# Nanobody design against a Marinilabiliaceae DUF4286 protein

The starting design was a 126-residue nanobody (VHH), modeled against a largely helical surface of a DUF4286 domain-containing protein from Marinilabiliaceae. All structures and binding effects were computed, and none was tested experimentally.

Target sequence: MFVFNTTFVIQASKFQQWEQWLNNTYKPLTKNMIPMCDIGTYEVMTSENKDERTVSVQCKVSTPSDLETIHKQSPMVLGQMSSEFGQDVLYFSTILKSL

Starting design: QVQLVETGGGLVQPGGSLRLSCTASGFTFDPGYMRWVRQAPGKGLEWLSGIFVQYNFPTYADSVKGRFTISRDNAKNTLYLQMNSLQPDDTAVYFCAADVIDDDSDFLQPDIKEYWGQGTQVTVSS

The two are predicted to dock like this:
Amino acid sequence: MFVFNTTFVIQASKFQQWEQWLNNTYKPLTKNMIPMCDIGTYEVMTSENKDERTVSVQCKVSTPSDLETIHKQSPMVLGQMSSEFGQDVLYFSTILKSL
Amino acid sequence: QVQLVETGGGLVQPGGSLRLSCTASGFTFDPGYMRWVRQAPGKGLEWLSGIFVQYNFPTYADSVKGRFTISRDNAKNTLYLQMNSLQPDDTAVYFCAADVIDDDSDFLQPDIKEYWGQGTQVTVSS
Repeated sequence: MFVFNTTFVIQASKFQQWEQWLNNTYKPLTKNMIPMCDIGTYEVMTSENKDERTVSVQCKVSTPSDLETIHKQSPMVLGQMSSEFGQDVLYFSTILKSL
Repeated sequence: QVQLVETGGGLVQPGGSLRLSCTASGFTFDPGYMRWVRQAPGKGLEWLSGIFVQYNFPTYADSVKGRFTISRDNAKNTLYLQMNSLQPDDTAVYFCAADVIDDDSDFLQPDIKEYWGQGTQVTVSS
């Protein structure tokens, strides 16, 4: 099992707009790319910063080919997000393999 | 040598409609993402709408949702923006842009080449 994880750091004032983007663009588009993917969304629990919220979005796929497809398309998808949100949403991605 | 050329701008009355076209020319052009962006006088660039071409998946900024429609004719390599219910604050230069995946990219960070048109003026005035 492979996971394409993207961690987003979102200004609290933009969170609802970003969540709409997540549900209306990112998830449907990712399902179009990999119909059998399993997408989990998790808020990172932090103790101190009320101005930002941090969310891990994990796309779980079963093959290296599906992982490569998501990874190659990620710059365009996340680039579109950055066009909409600018510096109000920051992100980084990591690729994970199950042990 | 990909070139994007916007056409269809002009003067229109408030409440009117225009359709912008963006035609790609040059050799093989296979964009992954295409978009419309505008720049009003004295302001920065504003993203309006984009389409993920392979998946025929359009997206819209909230400011134009319901009034503008993005579409693409793959046979003509042409991107369209149908603009309805135009208001004076829609006055701007409208740009077409495209992102193309570099086929030689084979590592963890794929290369994207970005192309822009020259822009077309849209003026909405009574």

Numbering is sequential along each chain and follows no antibody scheme. The binder's CDR2 covered target Thr25, Pro28, Leu29, Asn32 and Met33 with Tyr55, Phe57 and Thr59, while its Phe52 bridged target Leu29 and the helix carrying Met76, Val77 and Gln80. Binder Tyr33 (CDR1) and Trp47 (framework) also met that helix, and CDR3 lay against target His71, Pro75 and Met76.

Each variant was made from, and compared with, the best design so far, called the reference. All mutations were in the binder.

## 1. p.Gln54Lys and p.Asp111Glu

Gln54 in CDR2 grazed target Gln73, while Asp111 in CDR3 had no lasting contact. Together, the mutations made predicted binding much stronger, and both were carried forward.

Neither new side chain engaged the target steadily, but binder Thr59 gained contact with target Gln80, and binder Asp99 with target Met76. The benefit may have been indirect and could not be assigned to either mutation.

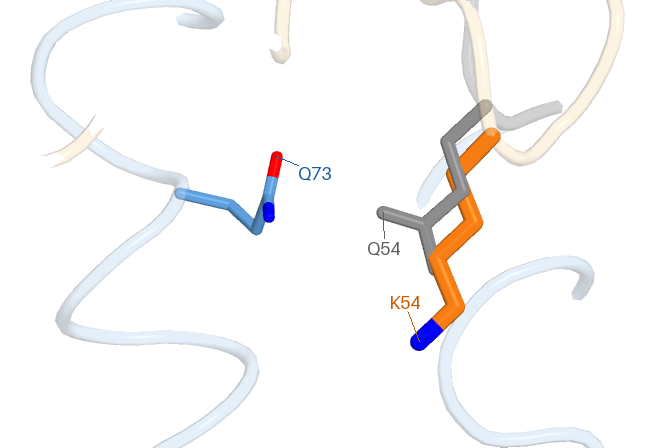
The p.Gln54Lys site, with the old side chain in gray, the new one in orange and target Gln73 in blue. Each close-up shows one of several predicted models, with close polar atoms joined by dashes; the text follows the consensus of the predictions, so the two can differ.

## 2. p.Pro110Ile

Pro110 in CDR3 rested against target His71 and Pro75. When isoleucine was modeled there, the complex was stabilized, and this variant became the reference.

Ile110 kept those partners and added target Lys72. A branched aliphatic side chain probably reached the hydrocarbon portion of that lysine better than the compact proline ring had.

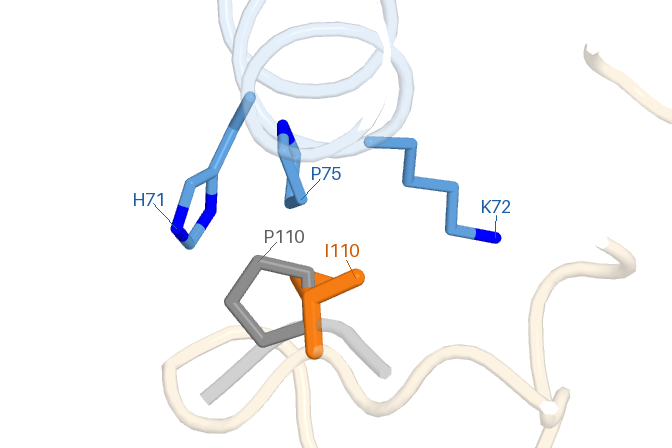
The p.Pro110Ile site with target His71, Lys72 and Pro75.

## 3. p.Phe57Leu

Phe57 in CDR2 lay across target Thr25, Pro28 and Leu29. According to the structural model, leucine greatly decreased binding, and the reference was retained.

Leu57 missed target Pro28, suggesting that this patch needed the breadth of a ring. Elsewhere, binder Tyr55, Asp99 and Phe107 lost contact with target Gln73, Met76 and Leu67, respectively. Binder Ile101 gained target Gln73, but binder Asp62 approached the similarly negative target Glu84.

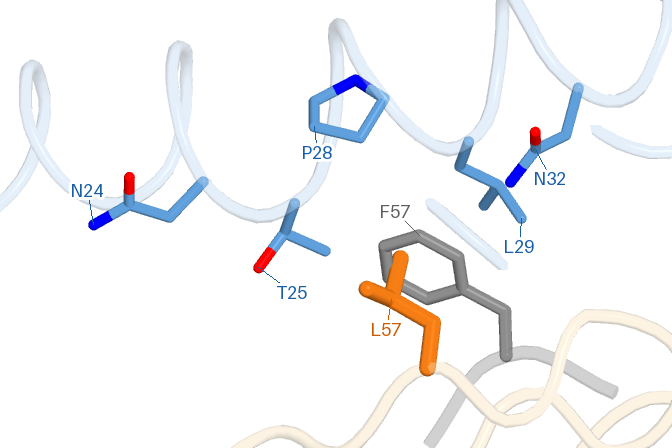
The p.Phe57Leu site with target Thr25, Pro28 and Leu29.

## 4. p.Gly32Pro and p.Ile110Phe

Gly32 in CDR1 brushed target Met76, and Ile110 in CDR3 contacted target His71, Lys72 and Pro75. The pair made predicted binding far weaker and was dropped.

The binder could not be placed reliably, so its new contacts were unknown. Proline may have strained CDR1, or phenylalanine may have been too bulky against the helix.

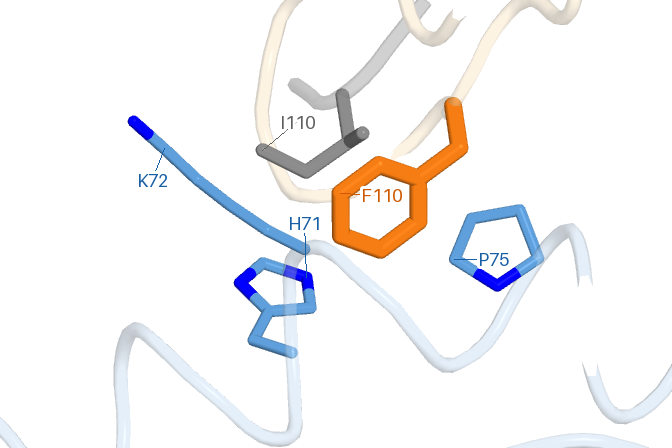
The p.Ile110Phe site with target His71, Lys72 and Pro75, with the variant overlaid on the reference pose.

## 5. p.Asp30Ser, p.Leu108Trp and p.Gln109Asp

Leu108 in CDR3 only skimmed target His71, while Asp30 in CDR1 and Gln109 in CDR3 had no regular target partner. When these mutations were modeled, the complex was stabilized, and all three entered the reference.

Trp108 settled against target Ile95, on a strand, while binder Ser30 and Asp109 stayed unengaged. A large indole meeting a hydrophobic side chain was a plausible source of the gain, although no variant isolated it.

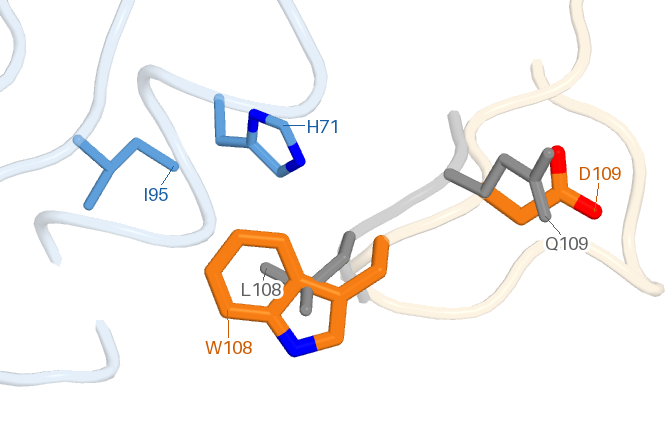
The p.Leu108Trp and p.Gln109Asp sites with target His71 and Ile95.

## 6. p.Phe52His

Phe52 in CDR2 sat among target Leu29, Met76, Val77 and Gln80. The model indicated that histidine sharply decreased binding, and it was rejected.

No dependable arrangement of the complex emerged. The smaller, polar imidazole was probably a poor match for this mostly hydrophobic patch, where burial could leave its nitrogens without hydrogen-bond partners.

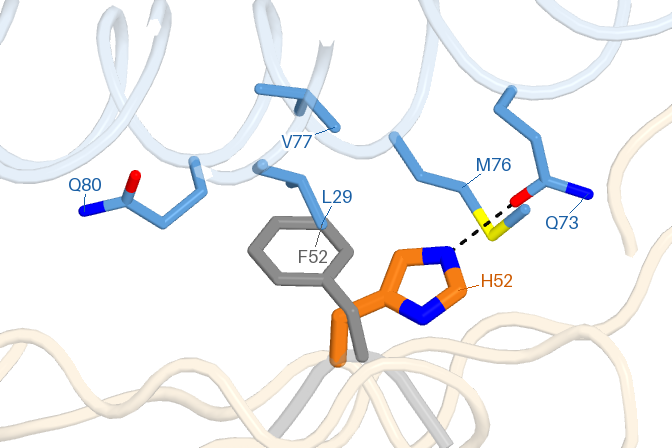
The p.Phe52His site with target Leu29, Met76, Val77 and Gln80.

## 7. p.Glu114Lys

Glu114 in CDR3 had no persistent contact with the target. Reversing its charge made little difference to predicted binding, and the reference kept glutamate.

Lys114 also stayed out of the interface, which probably explained why either charge was tolerated.

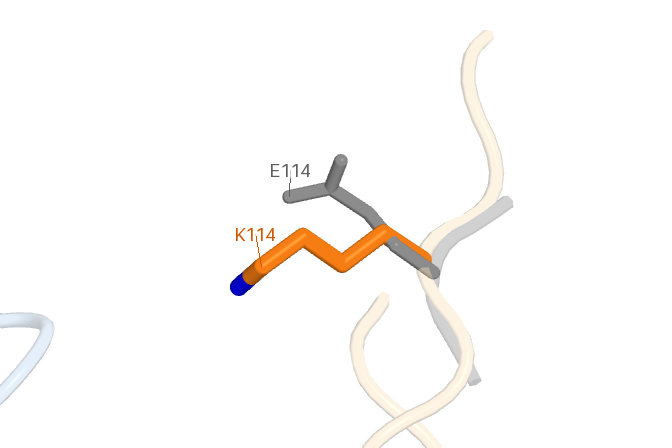
The p.Glu114Lys site, with no target residue near enough to draw.

## 8. p.Phe29Ile, p.Ser105Asp and p.Ile110Val

Phe29 in CDR1 and Ser105 in CDR3 lacked stable target contacts, while binder Ile110 now lay against target His71 and Lys72. When the three mutations were modeled, the complex was strongly destabilized, and the set was discarded.

Val110 kept the same partners, and neither Ile29 nor Asp105 acquired any. The contacts did not explain the loss.

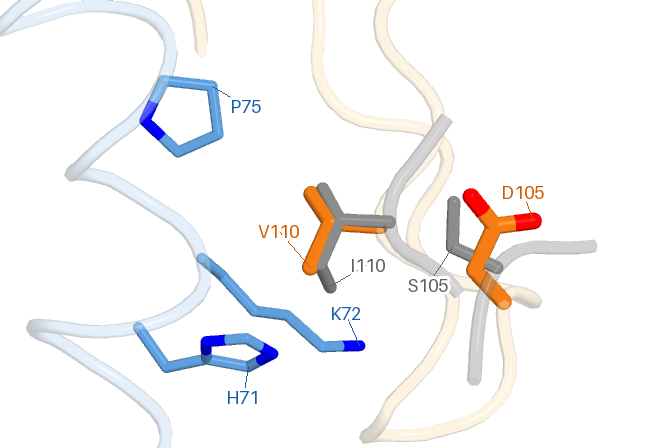
The p.Ile110Val and p.Ser105Asp sites with target His71, Lys72 and Pro75.

## 9. p.Phe29Ser

Phe29 in CDR1 did not consistently touch the target. According to the structural model, serine left binding essentially unaffected, and the reference stood.

Ser29 was equally unengaged. Its tolerance suggested that losing this aromatic ring was not in itself the problem in variant 8, although isoleucine could have behaved differently.

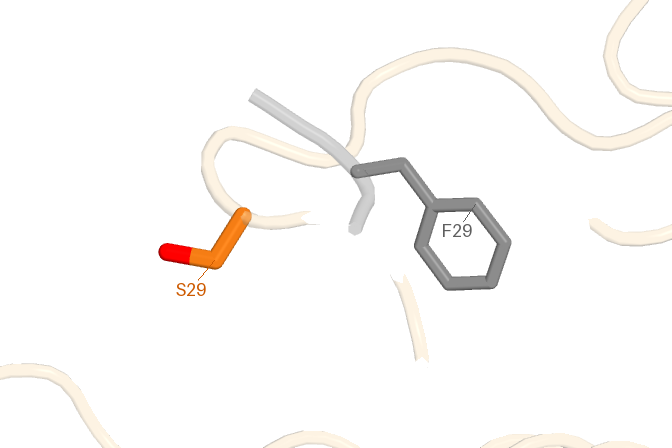
The p.Phe29Ser site, with the earlier binder overlaid on the new pose and no target residue close enough to show.

## 10. p.Tyr55Ile

Tyr55 in CDR2 contacted target Leu29, Asn32, Met33 and Gln73, and formed a backbone hydrogen bond with Asn32. Isoleucine made predicted binding much weaker and was not kept.

Ile55 still touched target Leu29 and Asn32 but lost Met33, Gln73 and the hydrogen bond. The shorter side chain apparently could not span the neighboring helices.

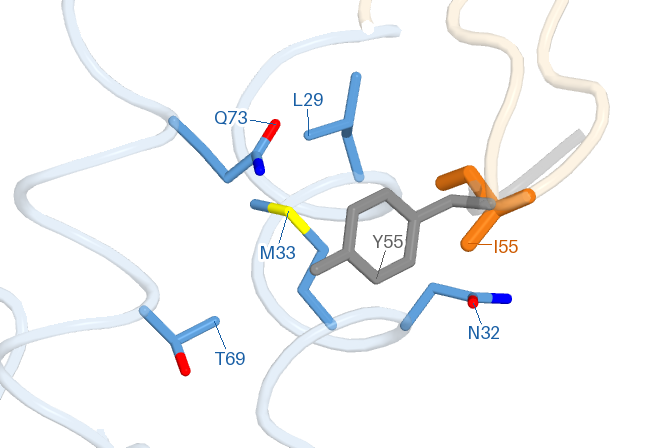
The p.Tyr55Ile site with target Leu29, Asn32, Met33 and Gln73.

## 11. p.Phe57Thr and p.Thr59Ser

In CDR2, Phe57 covered target Thr25, Pro28 and Leu29, while Thr59 leaned on target Gln80. When the pair was modeled, the complex was greatly destabilized, so neither mutation was adopted.

Ser59 hydrogen-bonded to target Gln80, but Thr57 reached only target Leu29. Target Gln73 exchanged binder Tyr55 for Ile101, and Tyr55 also lost its hydrogen bond. Given variant 3, removal of the ring was the likelier cause, though serine was not tested alone.

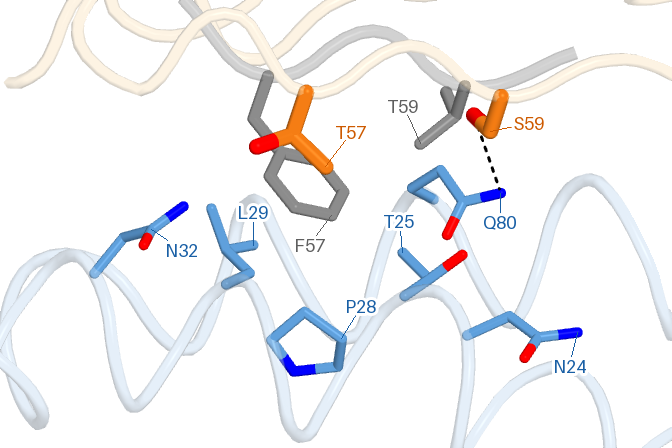
The p.Phe57Thr and p.Thr59Ser sites with target Thr25, Pro28, Leu29 and Gln80.

## 12. p.Tyr55Phe and p.Phe107Trp

Binder Tyr55 spanned target Leu29, Asn32, Met33 and Gln73. Phe107 in CDR3 nestled among target Leu67, Glu68, His71 and Ile95, with a backbone hydrogen bond to His71. In the model, these aromatic exchanges decreased binding, and they were set aside.

Both new rings kept their neighbors, and only the backbone hydrogen bond to target Asn32 disappeared. The tyrosine hydroxyl may have helped position CDR2, but a cost from the bulkier Trp107 could not be excluded.

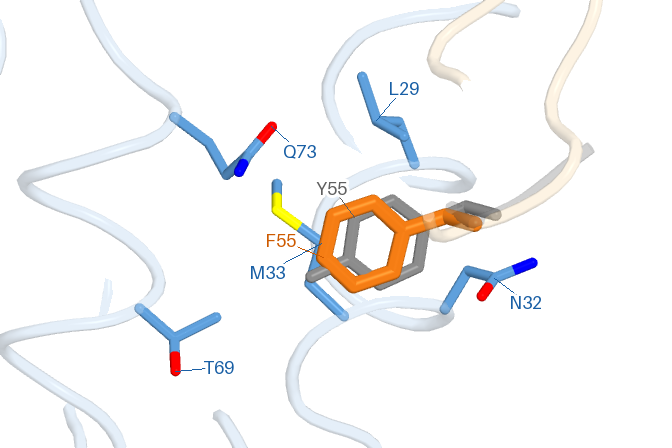
The p.Tyr55Phe site with target Leu29, Asn32, Met33 and Gln73.

## 13. p.Gly32Leu

Gly32 in CDR1 made only glancing contact with target Met76. Leucine made computed binding far weaker, and glycine stayed.

Leu32 pressed against target Met76, but binder Ile101 lost that same partner, and binder Tyr55 lost its hydrogen bond to target Asn32. The added bulk seemed to displace existing interactions.

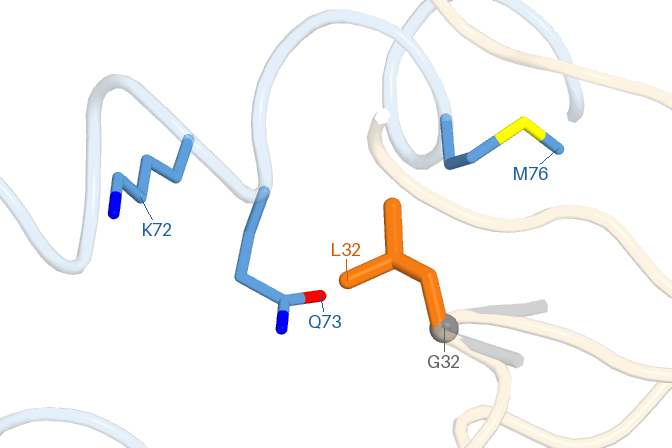
The p.Gly32Leu site with target Lys72, Gln73 and Met76.

## 14. p.Phe52Met, p.Thr59Asn and p.Phe107Lys

Binder Phe52 bridged target Leu29, Met76, Val77 and Gln80, the last also touched by binder Thr59. Binder Phe107 met target Leu67, Glu68, His71 and Ile95. When the mutations were modeled, the complex was severely destabilized, and none was retained.

The binder's placement was uncertain. Replacing rings with flexible chains in both CDR2 and CDR3 probably removed important packing, but the individual effects could not be separated.

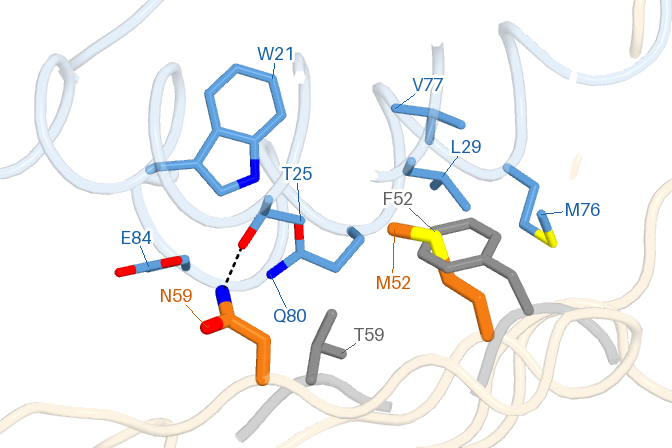
The p.Phe52Met and p.Thr59Asn sites with target Thr25, Leu29, Met76, Val77 and Gln80.

## 15. p.Tyr33Leu and p.Ile101Leu

Tyr33 in CDR1 touched target Met76 and Gln80, and Ile101 in CDR3 touched target Lys72 and Met76. According to the structural model, the leucines decreased binding, leaving the reference unchanged.

Leu33 kept only target Met76, and Leu101 only target Lys72. Binder Thr59 also lost target Gln80, and binder Tyr55 lost its hydrogen bond. Side-chain shape appeared to matter beyond hydrophobicity at one or both positions.

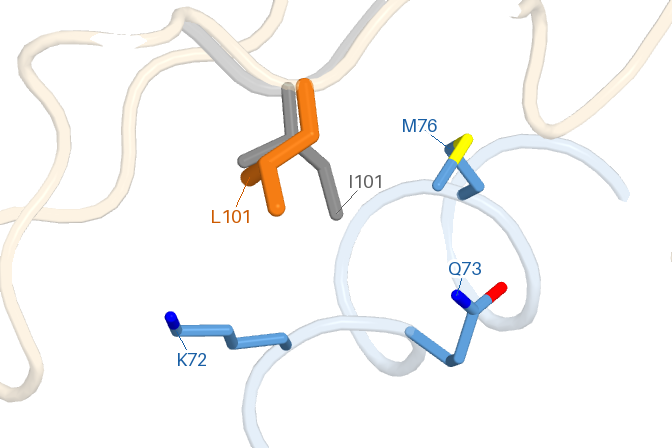
The p.Ile101Leu site with target Lys72, Gln73 and Met76.

## 16. p.Phe52Leu, p.Phe57Ile and p.Phe107Tyr

Binder Phe52 and Phe57 shared target Leu29, extending toward target Met76 and Pro28, respectively. Binder Phe107 occupied the patch around target Leu67 and Ile95. The combination made predicted binding much weaker and was dropped.

The modeled complex was too uncertain to assign contacts. Loss of the CDR2 rings would fit the earlier results, while the effect of Tyr107 remained unknown.

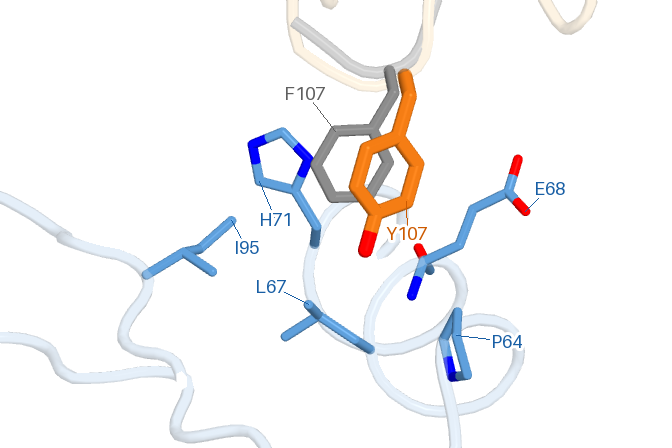
The p.Phe107Tyr site with target Leu67, Glu68, His71 and Ile95.

## 17. p.Ile110Val

Ile110 in CDR3 rested on target His71 and Lys72. When valine alone was modeled, the complex was largely unaffected, and the reference kept isoleucine.

Val110 held the same contacts, so the extra carbon of isoleucine seemed dispensable. The loss in variant 8 therefore probably came from p.Ser105Asp, p.Phe29Ile or a combined effect.

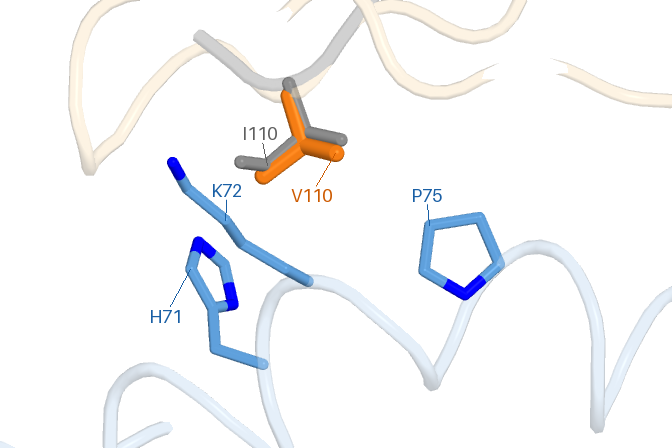
The p.Ile110Val site with target His71, Lys72 and Pro75.

## The final design

Variant 5 was the overall best, with a confidently modeled interface and much stronger predicted binding than the start. It carried p.Asp30Ser, p.Gln54Lys, p.Leu108Trp, p.Gln109Asp, p.Pro110Ile and p.Asp111Glu.

Final sequence: QVQLVETGGGLVQPGGSLRLSCTASGFTFSPGYMRWVRQAPGKGLEWLSGIFVKYNFPTYADSVKGRFTISRDNAKNTLYLQMNSLQPDDTAVYFCAADVIDDDSDFWDIEIKEYWGQGTQVTVSS

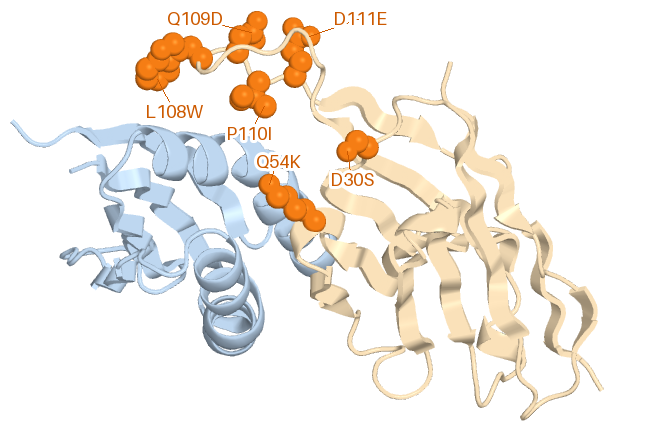
The final complex, with the target in pale blue, the binder in pale orange and side chains that differ from the start as orange spheres.

## What this target wants from a binder

The predictions favored an aromatic CDR2: Phe52 between target Leu29 and the Met76 helix, Tyr55 reaching target Asn32, Met33 and Gln73, and Phe57 over target Thr25 and Pro28. Binder Tyr33, Trp47 and Thr59 surrounded target Gln80, while binder Asp99 and Ile101 met target Met76.

In CDR3, the favored design placed Phe107 and Trp108 against target Ile95, and a beta-branched aliphatic residue at position 110, either isoleucine or valine, against target His71 and Lys72.

Outside the interface, binder Ser29 and Lys114 were tolerated. The predictions argued against bulk at binder position 32, against paired leucines at 33 and 101, and most consistently against smaller or nonaromatic replacements at 52, 55 and 57.